Biochemist: The target is the bacterial protein impA: MNPPFDIPAVDTKPVSNMYSDKVPAGFPSPAADYAERPLDLNDYCIKKPAATFFVRAQGDSMRGVGIYDNDLLVVDRSLSAAHRRIVIAVVDGEFTVKRLDLSDPDRPVLRAENPEYQDIHLKDGNELQIFGVVRNVIHSTLDV

The starting binder is a nanobody: EVQLVESGGGLVQAGGSLRLSCVASGITIENLLLAWYRQPPGNERDWVATIALDYTKYADSVKGRFTVSRDNAKNTLYLQMNSLEPEDTATYYCWDQLYNIWGQGTLVTVSS

Modelled complex:
């Protein structure tokens, strides 16, 4: 993904652009039925702005699900940290991105999605602090 | 240039309070994951607290005594430290996860 600098993050008006009708109205709106809307990356990735924050992925432990080192992660606190979701957690003061395994809710496991990495098995007394669910991954191709 | 600058450290008696500040420039902190760490003399850096949006978490050693907060209008992260103990003596650093930027640190000394 190119660096997001021409994306109108501070521009609240969409520019005229191509789009598909995703949500047909029960009656036509003046613009939606006849014009293509611009793709606005903020609308695509940020569903709840007040609940959204950004982090960088560190390391390769999630490579098996398409998350690479230094990818930009869009994290959403409005999503529940449910079984099998990819989460941002702090374990003993270290930030990590893992798949949450709540097969045993009393013994959570943070799963790596890379066979070269070990899962983090949490015991009584270990701190598991989940900061949100990863909604989107943005991978820049300019640094490869 | 992205910078984090801590201030507010100093010498304080056990049981006292301090408020640390971390002023950010070159980035807007509102939607970032931010943390406080501390490095006691001769020891490794330890995690203290993390904030993302309004969500906060604390190391067990400081829970109930320390409060992390931010003021988005001032682009500033705070650490309110109450009921200080000699074991809290350390250099305190703020950290921004997105750019992996550390401040220079501010020394807190808690005397008996």

Where do they meet?

Structural biologist: Mainly on the target's strands, around Phe53, Phe54, Val55 and Phe131. Binder CDR1 lies along target Thr52 to Val55, CDR2 covers target Phe53, Arg77 and Phe131, and CDR3 meets target Phe54 to Arg56. Numbering is sequential along each chain, not an antibody scheme. The structures are modeled, so every binding effect is a prediction too.

Biochemist: What would you expect Leu33→Asp + Tyr58→Thr in the binder to do?

Structural biologist: Probably weaken binding greatly, with no reliable pose predicted. Binder Leu33 rests on target Phe53 and Val55, while Tyr58 makes no steady contact. Burying a charge against those nonpolar residues is the likely problem, though neither mutation is tested alone.

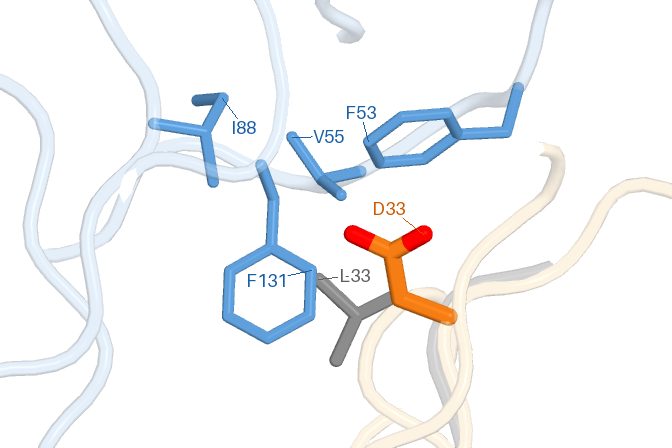
Leu33→Asp overlaid on the earlier pose, old side chain gray and new orange, with target Phe53, Val55 and Phe131 in blue. Dashes in these pictures mark polar contacts in a single prediction; the text goes by what most predictions agree on, which may be fewer bonds.

Biochemist: How would Tyr55→Phe + Gln97→Ser change engagement with the target?

Structural biologist: It weakens predicted engagement. Binder position 55 still touches target Arg77 and Phe131. Ser97 keeps target Val55 but loses glutamine's hydrogen bond to the Arg56 backbone, perhaps being too short. Binder Leu53 also lets go of target Arg77, and Leu98 of target Phe54.

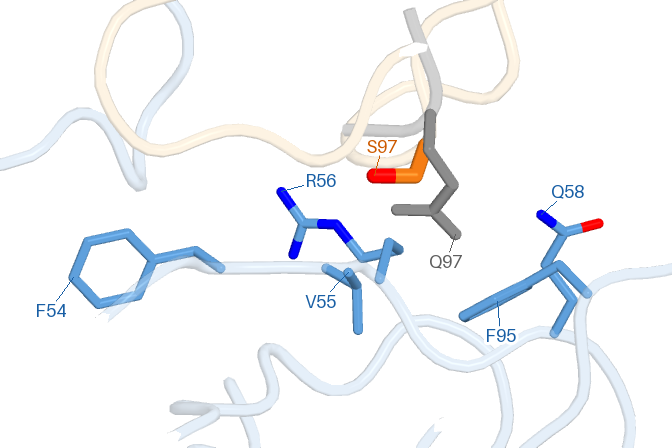
Gln97→Ser beside target Val55 and Arg56.

Biochemist: What's the likely effect of Ala52→Leu?

Structural biologist: A large predicted loss, with no convincing pose. The alanine's methyl group sits against target Phe53 and Phe131, and I infer that leucine has too little room there.

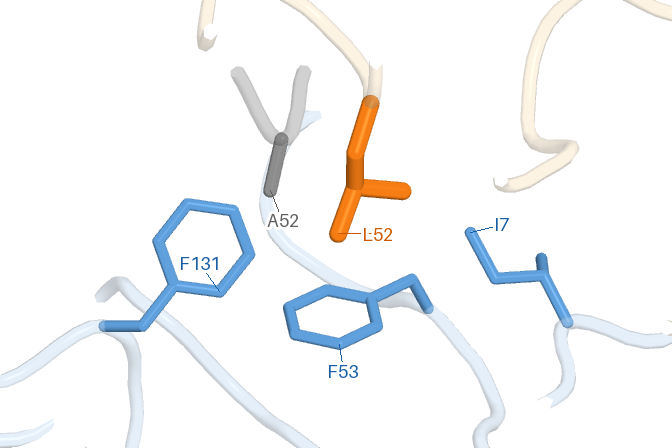
Ala52→Leu beside target Phe53 and Phe131.

Biochemist: Does the Lys57→Ile + Leu98→Phe variant hold on as well as before?

Structural biologist: Yes, and even better in the prediction, so it becomes the baseline. Ile57 keeps lysine's contacts with target Gln129 and Phe131 and adds Val90. Phe98 keeps target Phe54, Val55 and Arg56 and reaches Leu72. Binder Leu33 also gains target Phe131. Either mutation could help by covering more nonpolar surface.

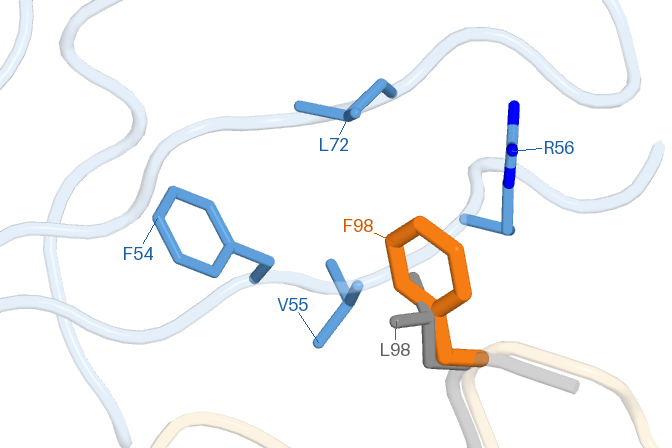
Leu98→Phe among target Phe54, Val55, Arg56 and Leu72.

Biochemist: What would you expect from Thr50→Trp + Ala52→Leu?

Structural biologist: Much weaker predicted binding, and no dependable placement. Binder Thr50 and Ala52 both touch target Phe131, so added bulk may crowd it. Leu52 is already disruptive alone, which leaves the tryptophan's effect unknown.

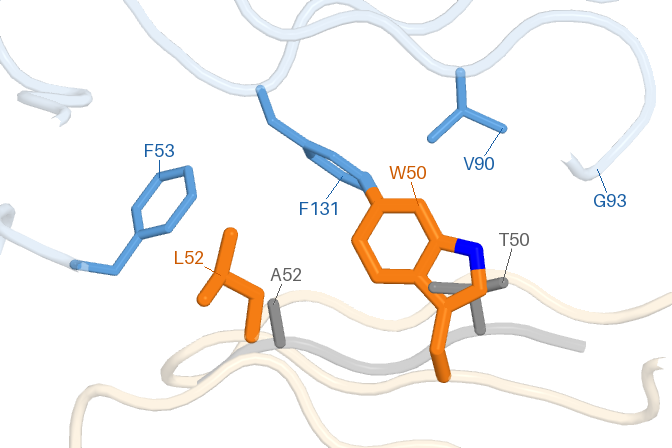
Thr50→Trp + Ala52→Leu near target Phe53, Val90 and Phe131.

Biochemist: How would Asn31→Val + Ile57→Asn change engagement?

Structural biologist: It weakens sharply in the model. Val31 keeps the packing and backbone pairing with target Phe54 but loses asparagine's hydrogen bond to the Thr52 backbone. Asn57 gains a hydrogen bond to target Gln129 but gives up Val90, and binder Leu33 loses target Phe131.

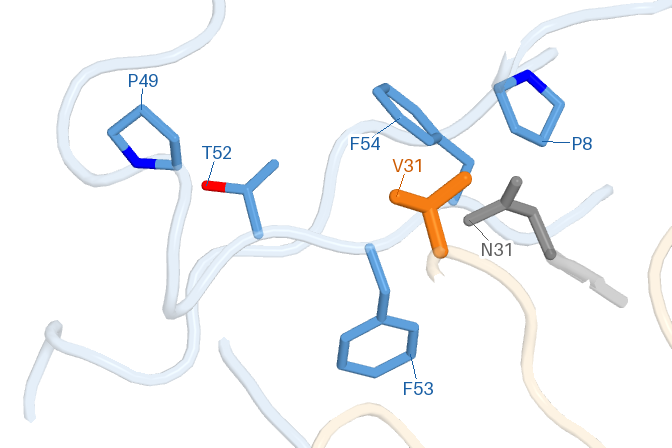
Asn31→Val beside target Thr52, Phe53 and Phe54.

Biochemist: What's the likely effect of Asn31→Val alone?

Structural biologist: A predicted loss, though smaller than the pair's. The bond to target Thr52 again disappears, and the pose shifts. Valine's side chain cannot hydrogen-bond, which plausibly explains the cost. The comparison suggests Asn57 does additional harm in the pair.

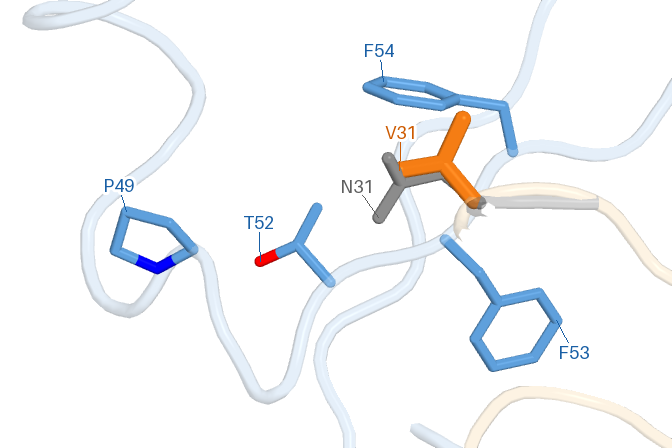
Asn31→Val with target Pro49, Thr52 and Phe54.

Biochemist: Does the Tyr55→Ile + Ile57→Ala variant hold on as well as the baseline?

Structural biologist: Yes, it is predicted to hold better, and both mutations carry forward. Ile55 retains target Arg77 and Phe131, while Ala57 keeps Phe131 but drops Val90 and Gln129. The binder shifts, its Trp47 gaining target Val90 and its Leu33 losing Phe131. Smaller side chains may let it settle differently, but the contacts don't clearly explain the gain.

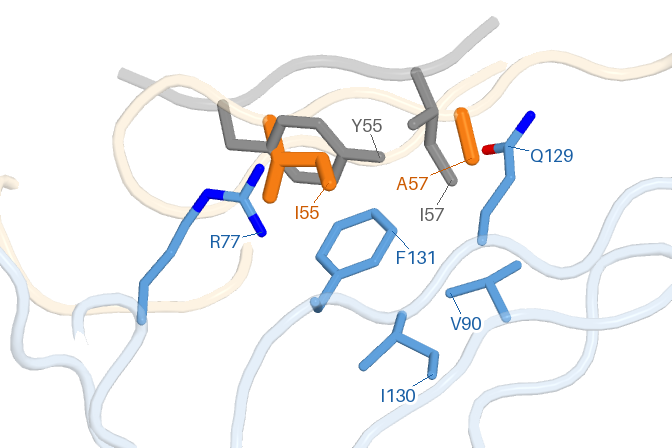
Tyr55→Ile + Ile57→Ala near target Arg77, Val90, Gln129 and Phe131.

Biochemist: What should Leu53→Asn + Phe98→Ser do to binding, if anything?

Structural biologist: I'd expect it to weaken greatly. In this baseline, binder Leu53 touches target Ala51, Thr52, Phe53 and Arg77, and Phe98 touches target Ile7, Phe54, Val55, Arg56 and Leu72. Asn53 loses Arg77, and Ser98 loses all the ring's packing. They hydrogen-bond to the target backbone at Thr52 and Phe54 respectively, and binder Leu33 gains target Phe95, but these apparently cannot replace the nonpolar contact.

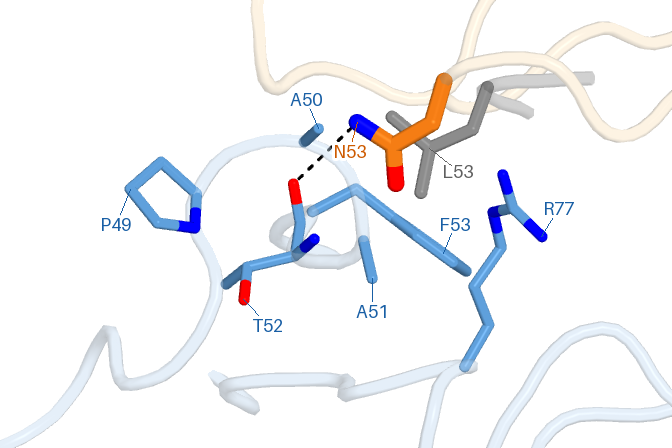
Leu53→Asn beside target Ala51, Thr52, Phe53 and Arg77.

Biochemist: How would Tyr58→Phe + Phe98→Asn change engagement?

Structural biologist: Modeled engagement falls steeply, leaving no trustworthy pose. Binder Tyr58 only grazes target Gln129, so I suspect the exchange of the well-packed Phe98 for a small polar amide, though the pair doesn't prove it.

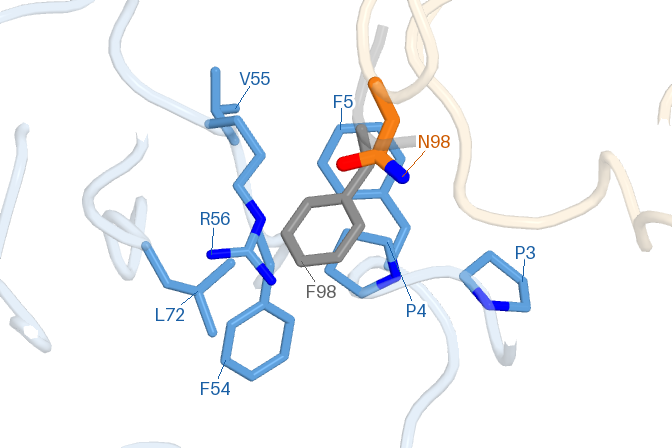
Phe98→Asn near target Phe54, Val55, Arg56 and Leu72.

Biochemist: What's the likely effect of Ala52→Ile?

Structural biologist: A large loss in predicted binding. Isoleucine still touches target Phe53 and Phe131, but the binder moves and its Leu33 comes off Phe53. As with leucine, the space seems too tight.

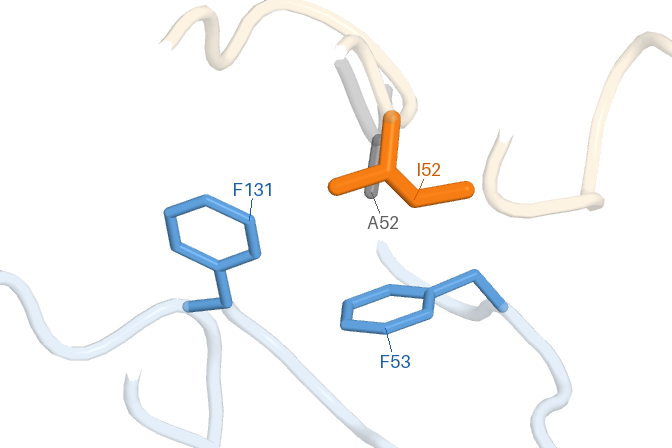
Ala52→Ile beside target Phe53 and Phe131.

Biochemist: Does the Leu53→Tyr + Tyr99→Glu variant hold on as well?

Structural biologist: No, far less well in the prediction. Tyr53 keeps target Ala51 and Arg77 and gains packing and a backbone hydrogen bond at Ala50, but leaves Thr52 and Phe53. Glu99 loses tyrosine's contact with target Ile7, and binder Leu33 loses target Phe53. Uncovering Phe53 may matter, but either mutation could contribute.

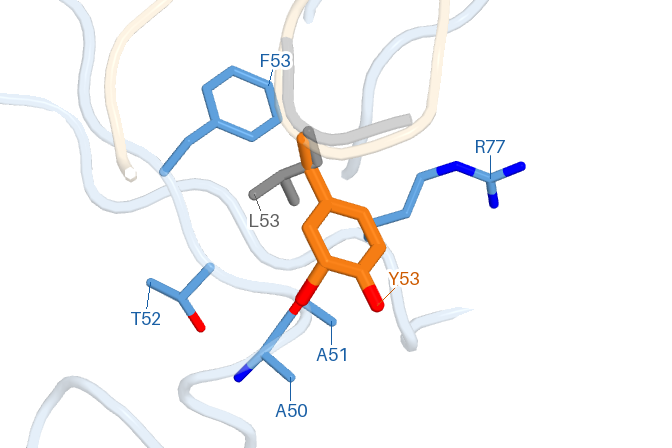
Leu53→Tyr among target Ala50, Ala51, Phe53 and Arg77.

Biochemist: What would you expect Ile55→Phe + Phe98→Leu to do?

Structural biologist: Weaken binding, the model suggests. Phe55 adds target Gln129 to Arg77 and Phe131, and binder Leu53 gains target Ala50. Leu98 keeps target Phe54 to Arg56 but no longer reaches Ile7 or Leu72, which may outweigh those additions.

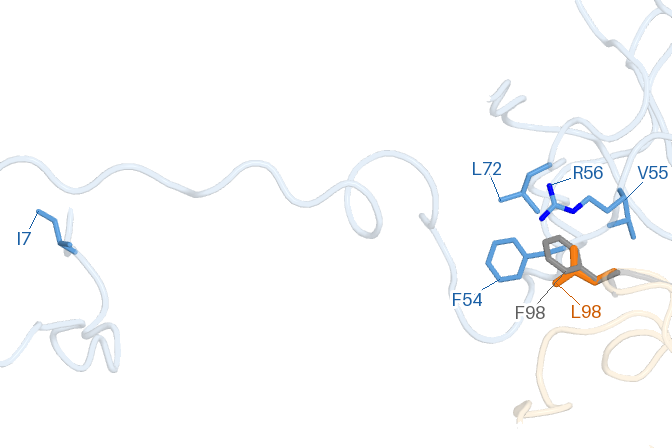
Phe98→Leu near target Ile7, Phe54 and Leu72.

Biochemist: How would Phe98→Leu alone change engagement?

Structural biologist: It greatly weakens predicted engagement. Leu98 packs only against target Phe54, with a backbone hydrogen bond to Arg56. The pose shifts, and binder Asn31 loses its hold on target Thr52 and Phe54, touching Phe53 instead, while binder Leu33 and Ala52 meet target Phe95. The ring seems to steady the wider interface. Phe55 apparently softens its loss in the previous variant, for reasons that are unclear.

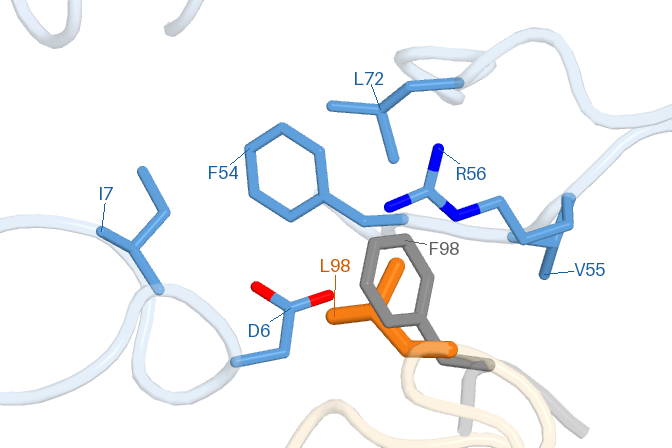
Phe98→Leu with target Phe54, Val55, Arg56 and Leu72.

Biochemist: What's the likely effect of Tyr58→Arg + Tyr99→Phe?

Structural biologist: A large computed loss. Binder position 58 swaps a glancing contact with target Gln129 for one with Glu127, and position 99 loses target Ile7. The pose also shifts, bringing binder Asp60 near target Glu127, where the negative charges may repel.

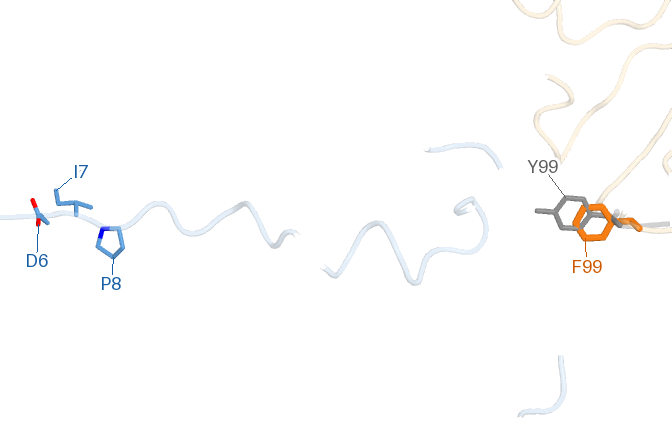
Tyr99→Phe near target Asp6, Ile7 and Pro8.

Biochemist: Does the Ala57→Pro variant hold on as well as before?

Structural biologist: No, its predicted hold is much poorer. Proline still touches target Phe131, but the binder shifts, its Leu33 losing target Phe53 and its Trp47 losing Val90. Proline restricts the backbone and lacks an amide hydrogen, so it may distort CDR2.

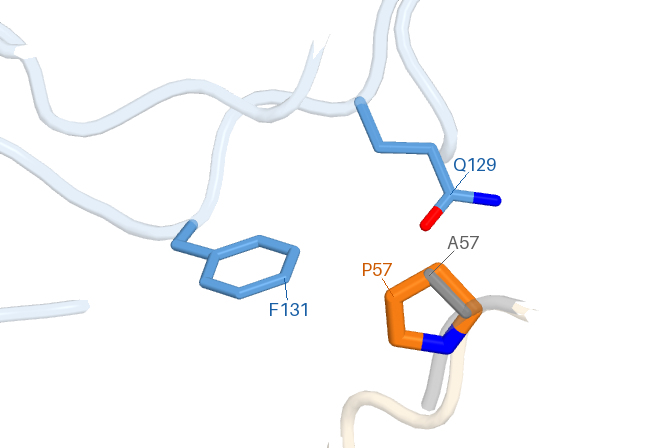
Ala57→Pro beside target Gln129 and Phe131, with the old binder overlaid on the new pose.

Biochemist: What would you expect from Ile55→Ala?

Structural biologist: Stronger predicted binding, making this the baseline. Alanine keeps the contacts with target Arg77 and Phe131, and binder Leu33 gains target Phe95. A methyl group appears sufficient in this setting, although the Phe55 result warns against assuming that smaller always helps.

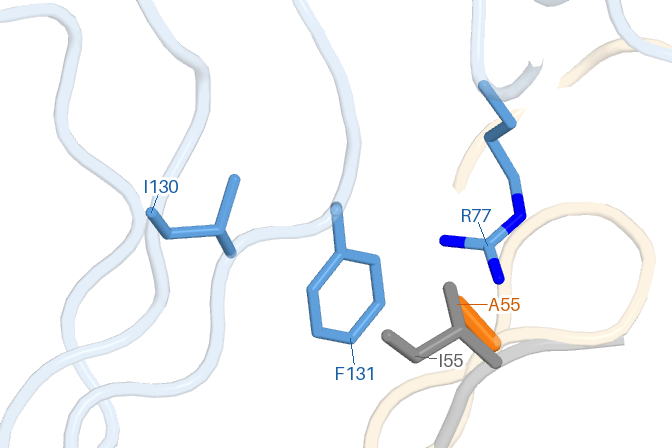
Ile55→Ala beside target Arg77, Ile130 and Phe131.

Biochemist: Which design comes out best overall?

Structural biologist: The one carrying Tyr55→Ala + Lys57→Ala + Leu98→Phe, predicted to bind far better than the start: EVQLVESGGGLVQAGGSLRLSCVASGITIENLLLAWYRQPPGNERDWVATIALDATAYADSVKGRFTVSRDNAKNTLYLQMNSLEPEDTATYYCWDQFYNIWGQGTLVTVSS

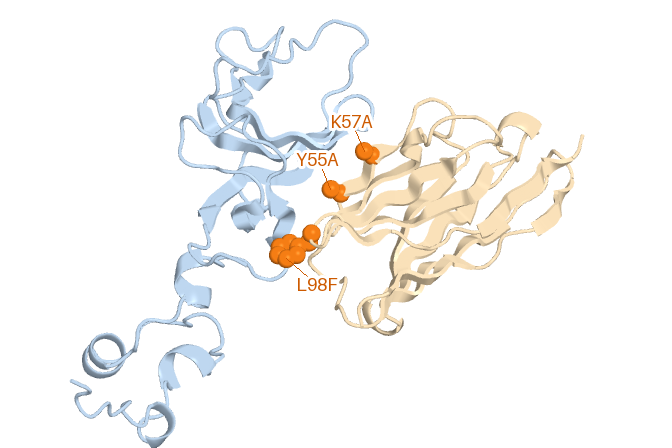
The final complex, target pale blue and binder pale orange, with side chains that differ from the start as orange spheres.

Biochemist: So what does this target want from a binder?

Structural biologist: The predictions favor nonpolar cover for its strands, with hydrogen bonds to their backbone. The clearest preferences are binder Phe98 against target Phe54 to Arg56 and Leu72, a small Ala52 against target Phe53 and Phe131, and Asn31 bonding to target Thr52. Paired mutations also suggest keeping binder Leu33 and Leu53 on target Phe53, and Gln97 within reach of the target's Arg56 backbone.

Alanine suits binder positions 55 and 57 beside target Phe131, though only at 55 is its benefit isolated. The final model also has salt bridges from binder Asp54 to target Arg77 and binder Lys63 to target Glu127, neither tested by mutation.

The predictions disfavor bulk at binder position 52, proline at 57, valine at 31 and losing the ring at 98. They also argue against trading nonpolar packing for polar side chains, even when a new hydrogen bond forms.